Target, ribosome-binding factor A from an unclassified gammaproteobacterium: MTSNRILQLEDLLKREISQIILTKVKDDRFKSFNIIDVKAASDLSSAKVYFSIINGNESDVPEIKFLEKFSSMIRSQVASEVVLKKVPKLKFVYDNTLYEANSIDDLLKSLNE

Starting design, a 63-residue minibinder: MSRKERLFEFARFLAKRAIGNQEAIDVKREKGTLTLELKERLFDEKAAAFKRLREVVEEIKKA

Predicted structure:
């Protein structure tokens, strides 16, 4: 048995949010966001948007109050560009997993003296 | 093999798993073969591998 409303919403949001960032976001701090994945709540009321920062790291993550404002702006843009019954609330979550994993050999070298 | 060497090998394995699981999600999404159940498993395994990786790195620092 496959569930697909959640997956379809996640794929739509990943694609649409990425497109909005590329084409409509002018603030340089947010233009460098790269959307890694989206996980929606099972009731579709909210979604976590996992992002990394192109050529950046955790110290470049904007403060929570700016992330919350950005989330609201992105949600409004999604609502204006796609036909959905309800656009979920968005929470942007910094994801350094792939940055750290891709750097593991360099990290291990620095620890092995 | 020493404990430190085993921790290094385990750290590399965990890093490879985390990268590989996200790549699998991305590839299957693009091919249209991703299901929700598979995505949740791969994503959860990626997150667990990363959590474990951070623990292993801390152990290496203590060794």
């Amino acid at each position: 048995m496959t569930s697909n409303r959640i997956l379809q919403l996640e794929d739509l949001l990943k694609r649409e949010i990425s497109q909005i960032i590329l084409t409509k976001v002018k603030d340089d701090r947010f233009k460098s966001f790269n959307i890694i994945d989206v996980k929606a709540a099972s009731d579709l009321s909210s979604a976590k948007v996992y992002f990394s920062i192109i050529n950046g790291n955790e110290s470049d993550v904007p403060e929570i109050k700016f992330l919350e404002k950005f989330s609201s702006m992105i949600r409004s843009q999604v609502a204006s560009e796609v036909v959905l019954k309800k656009v979920p609330k968005l929470k942007f979550v910094y994801d350094n997993t792939l940055y750290e994993a891709n750097s593991i050999d360099d990290l291990l070298k620095s620890l092995n003296e | 093999m020493s404990r430190k060497e085993r921790l290094f090998e385990f750290a590399r394995f965990l890093a490879k798993r985390a990268i590989g699981n996200q790549e699998a999600i991305d590839v299957k999404r693009e091919k249209g073969t991703l299901t929700l159940e598979l995505k949740e498993r791969l994503f959860d395994e990626k997150a667990a591998a990363f959590k474990r990786l951070r623990e292993v790195v801390e152990e290496i620092k203590k060794a």

The site ran from the target's N-terminal helix (S3 to K14), across strands bearing I36 to K39 and Y50, to its C-terminal helix (T97 to N112). The binder covered it with two helices joined by a loop. All structures and outcomes here are model predictions, plausible but never measured.

In step 1, F43H was predicted to render the binder less potent. F43, on the second helix, had packed against target K39 and Y50, whereas histidine only grazed Y50. Binder Q22 also lost its hydrogen bond to target D37, and binder D44 its salt bridge to target K39. The smaller, more polar ring probably covered the strand surface too poorly.

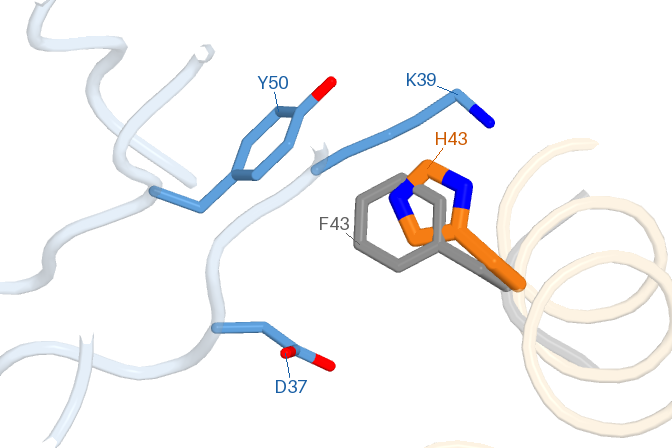
F43H beside target D37, K39 and Y50, with the old side chain gray, the new one orange and target residues blue. Throughout, dashed lines are the polar contacts of just the one model drawn; some don't hold up in repeat predictions, and the text doesn't count them.

Step 2 combined F8W and A18L, and by the model's reckoning the variant was a far weaker binder than the starting design. No reliable pose emerged. On the first helix, F8 had rested on target L108 and N112, while A18 skimmed target T97 and L98. Either enlargement could have caused crowding.

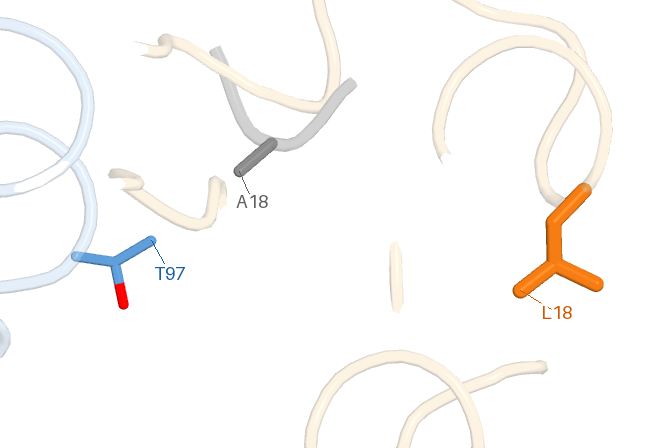
A18L near target T97, overlaid on the earlier design's pose.

F43W, in step 3, was computed to be favorable for binding and was carried forward. Tryptophan kept the packing on target K39 and Y50 and extended it to D37, although binder D44 again lost its salt bridge. Together with step 1, this suggested that the strand surface rewarded a broad aromatic ring.

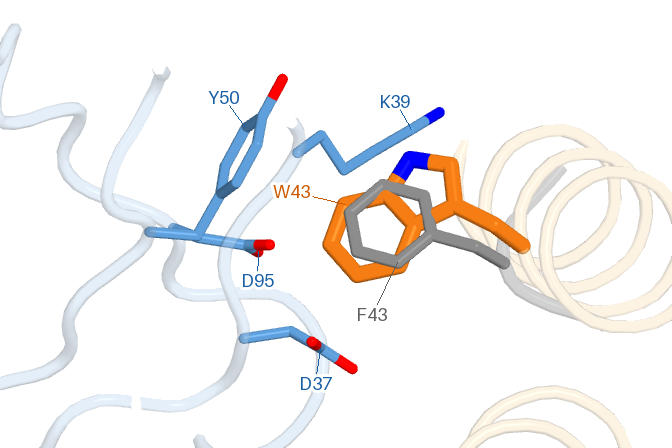
F43W among target D37, K39, Y50 and D95.

In step 4, the binder with L36A and W43H was predicted to underperform the best design so far by a wide margin. L36, early in the second helix, had packed on target S3 and I6, but alanine reached only S3. Histidine again merely brushed target Y50. Both changes removed nonpolar surface, and their shares of the loss could not be separated.

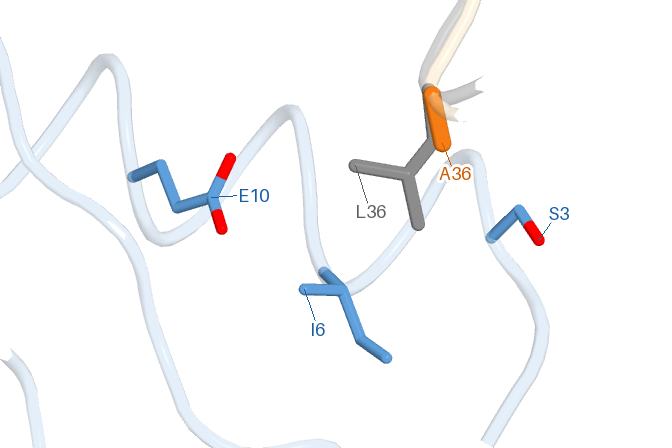
L36A beside target S3, I6 and E10.

Step 5 paired R29K with I60P, which rendered the binder far less potent in the model and left it without a dependable pose. R29, on the first helix, had formed salt bridges with target D11 and D37, and I60, on the second, had packed on target L111. Lysine lacks arginine's wide, forked tip, and proline disrupts helices, so either might have been responsible.

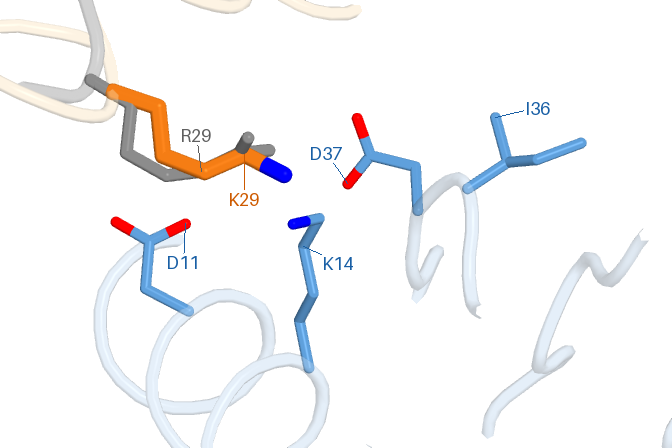
R29K near target D11, K14, I36 and D37, overlaid on the earlier design's pose.

Step 6 made A11V, L34F and E37T, and the model rated the variant a much weaker binder, with no convincing placement. First-helix A11 had sat against target L108, loop residue L34 against target L7, and second-helix E37 at the edge of target S3. Valine and threonine branch near the backbone and suit helices less well, though the bulkier phenylalanine could also have mattered.

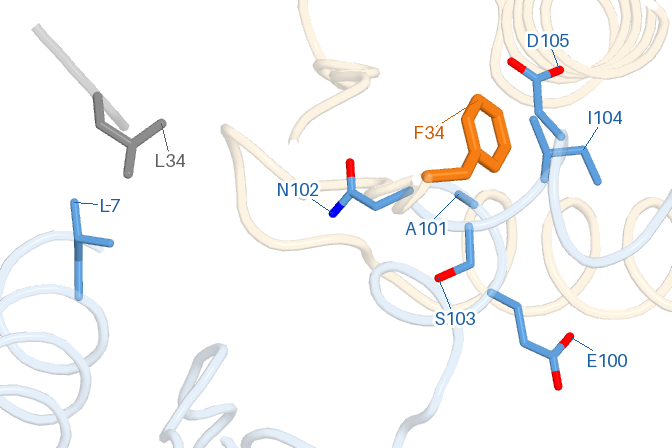
L34F with target L7 and E100 to D105, overlaid on the earlier design's pose.

K4R, F8W and R29S, in step 7, were together predicted to be unfavorable for binding. Position 4 stayed peripheral, and W8 kept the packing on target L108 and N112, although binder A11 lost its hold on L108. Serine traded the salt bridges of R29 for a hydrogen bond to target D11, a plausible cost that a new salt bridge between binder D26 and target K14 apparently did not offset.

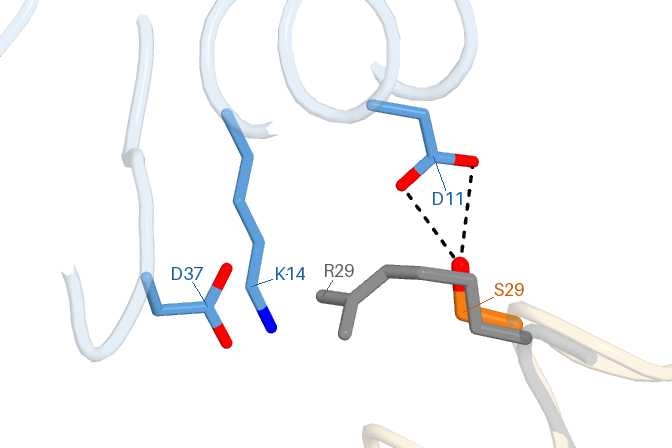
R29S beside target D11, K14 and D37.

In step 8, the binder with A11L and R12E was expected to fall far short of the best design so far, and it could not be placed with confidence. Both original residues had packed on target L108, and R12 had formed a salt bridge with target D105. Glutamate would have faced that aspartate with a like charge, while leucine may have overfilled the space at 11.

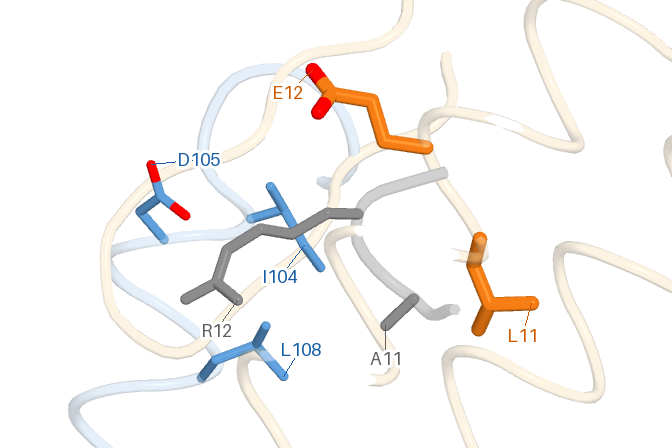
A11L and R12E near target I104, D105 and L108, overlaid on the earlier design's pose.

T35L, in step 9, rendered the binder less potent in the prediction. This loop position only grazed target L7 with either side chain, so the added nonpolar bulk gained no packing. Binder Q22 slipped off target I36, but the contacts did not clearly explain the decline.

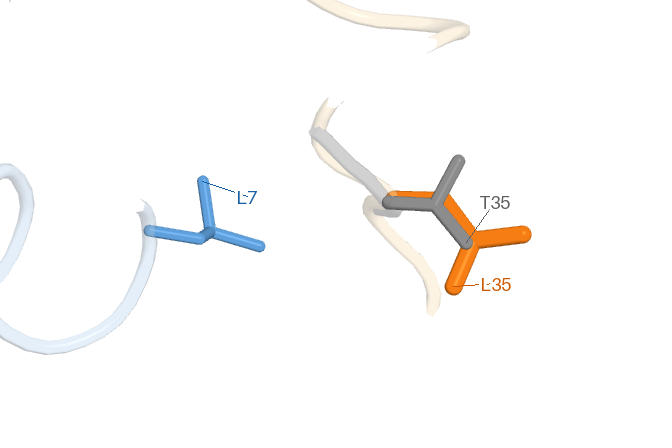
T35L beside target L7.

Step 10 introduced Q22N and V57A, giving what the model judged a far weaker binder with no trustworthy pose. Q22, on the first helix, had packed on target I36 and hydrogen-bonded to D37, while V57, on the second, had packed on target L107. The shorter replacements may have failed to reach those partners.

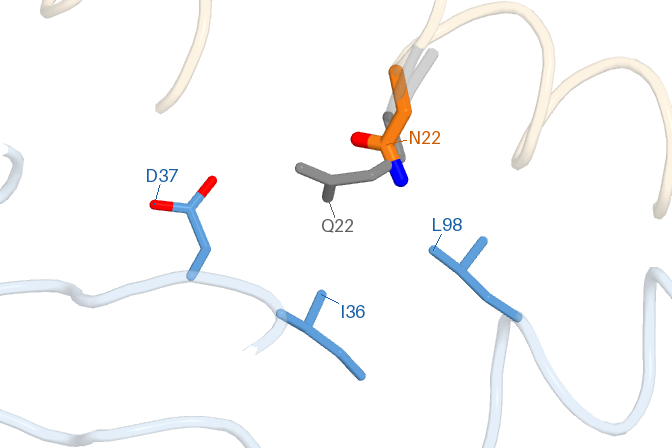
Q22N near target I36, D37 and L98, overlaid on the earlier design's pose.

In step 11, A11I, E37R and L53I were computed to be strongly unfavorable for binding, and the pose was again unresolved. E37 and L53, both on the second helix, had made only marginal contact with target S3 and I104, respectively. Enlarging A11 against target L108 was the feature shared with steps 6 and 8, making it the likeliest suspect.

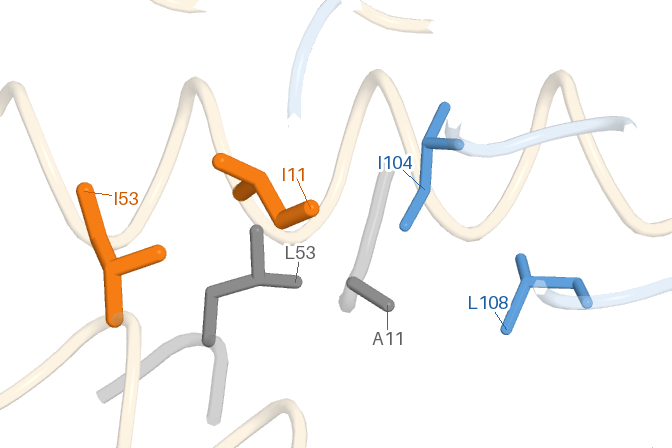
A11I and L53I near target I104 and L108, overlaid on the earlier design's pose.

In step 12, the binder with F8K and F50H was predicted to outbind the best design so far, and both changes were kept. Lysine still packed on target L108 and now hydrogen-bonded to N112. On the second helix, histidine retained the packing on target N96, T97 and E100 and added hydrogen bonds to T97 and E100. Polar groups may have suited these partly polar surroundings, even though binder Q22 lost its bond to target D37 and binder L34 left target L7.

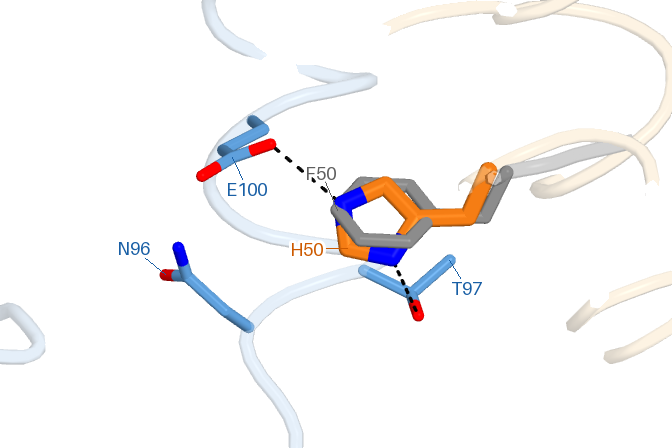
F50H beside target N96, T97 and E100.

V27S, in step 13, left the binder about as potent as before in the model and was not kept. Neither side chain at this first-helix position made lasting contact with the target, which probably explained the indifference. Binder D26 moved near the like-charged target D37 without evident cost.

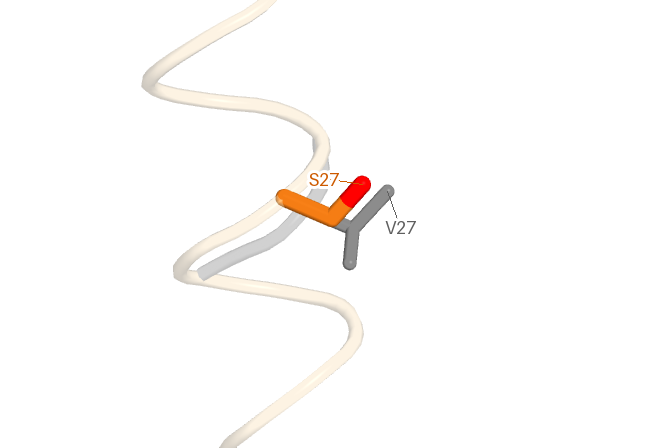
V27S, with no target residue close enough to be drawn.

Step 14 tried A11F with I19T, and by the model's reckoning the variant bound far more weakly, with no credible pose. A11 had by then only skimmed target I104, but a phenyl ring may well have been too large for the gap. Threonine also shortened a first-helix side chain that had packed on target A101 and N102.

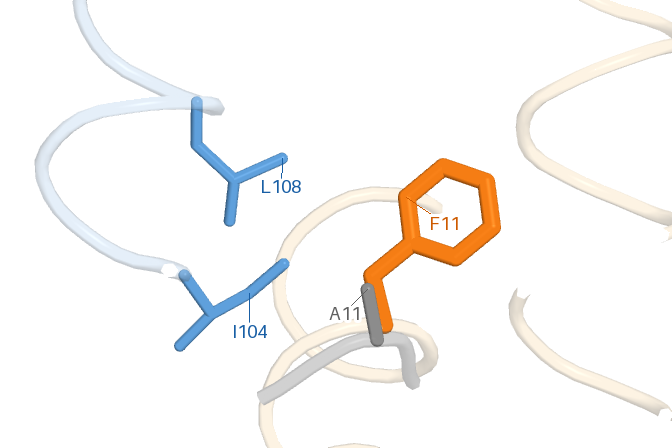
A11F near target I104 and L108, overlaid on the earlier design's pose.

K8L, R12Q and A15Y, in step 15, were predicted to be unfavorable for binding. Leucine packed on target L108 and L111 but gave up the hydrogen bond to N112, and glutamine lost the salt bridge to target D105. Tyrosine added contact with target T97, while binder I19 shifted from target A101 and N102 to T97. The lost polar pairings and rearranged first-helix packing may have outweighed the gains.

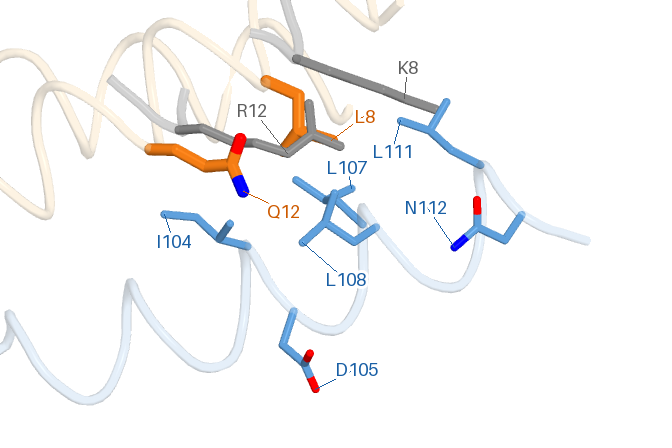
K8L and R12Q beside target I104, D105, L107, L108, L111 and N112.

In step 16, the binder with A18V, H50F and V57I was predicted to outbind the best design so far, and all three changes were kept. Valine packed on target T97 and A101, where alanine had made little contact, and isoleucine reached target I104 as well as L107. Restored F50 packed on target T97 and E100 without histidine's hydrogen bonds, and binder K46 lost its salt bridge to target D95. Fuller nonpolar packing probably compensated, though no change was tested alone.

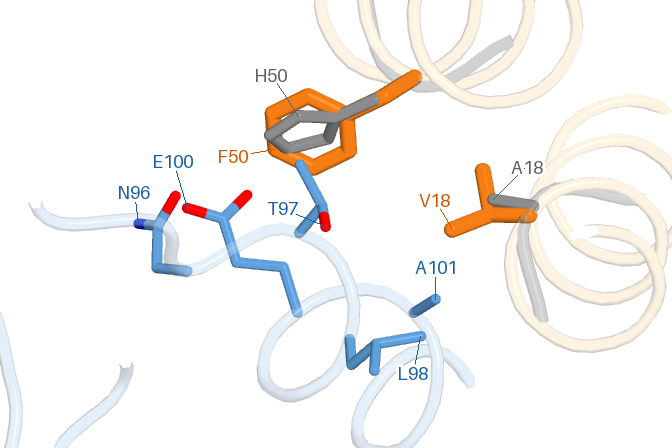
H50F and A18V beside target N96, T97, L98, E100 and A101.

That design was the best overall. It differed from the start by F8K, A18V, F43W and V57I, had a confidently modelled interface, and was predicted to bind far better.

Its sequence: MSRKERLKEFARFLAKRVIGNQEAIDVKREKGTLTLELKERLWDEKAAAFKRLREVIEEIKKA

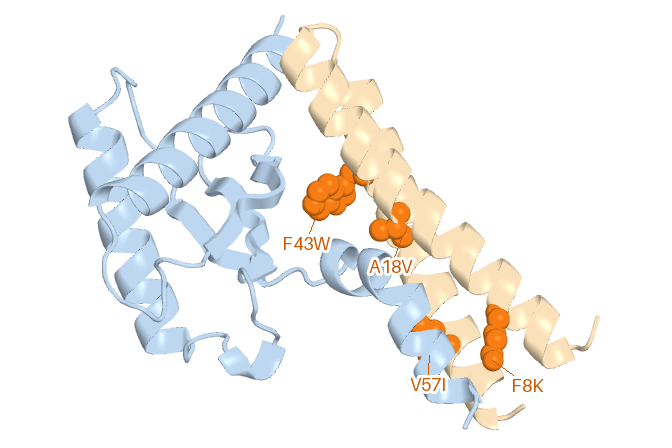
The whole final complex, with the target pale blue, the binder pale orange and side chains that differ from the start as orange spheres.

The predictions favored a broad aromatic at binder position 43, lying over target I36 to K39 and Y50, the only gain traced to a single change. Along the target's C-terminal helix they favored closely fitted nonpolar side chains: alanine at binder positions 11 and 15, valine at 18, and isoleucine at 19, 57 and 60. Binder L36 covered target S3 and I6. Position 50 accommodated phenylalanine or histidine, and lysine at 8 offered both packing and a hydrogen bond.

The favored designs also met the target's acids with basic residues: binder R12 with target D105, R29 with D11 and D37, K39 with E10 and D37, and R54 with E100, although the last two positions were never varied. The predictions argued against histidine at 43 and leucine at 35. On the weaker evidence of combined changes, they also disfavored anything larger than alanine at 11, replacing R12 or R29, shortening the side chains at 19, 22, 36 or 57, and putting proline in the second helix.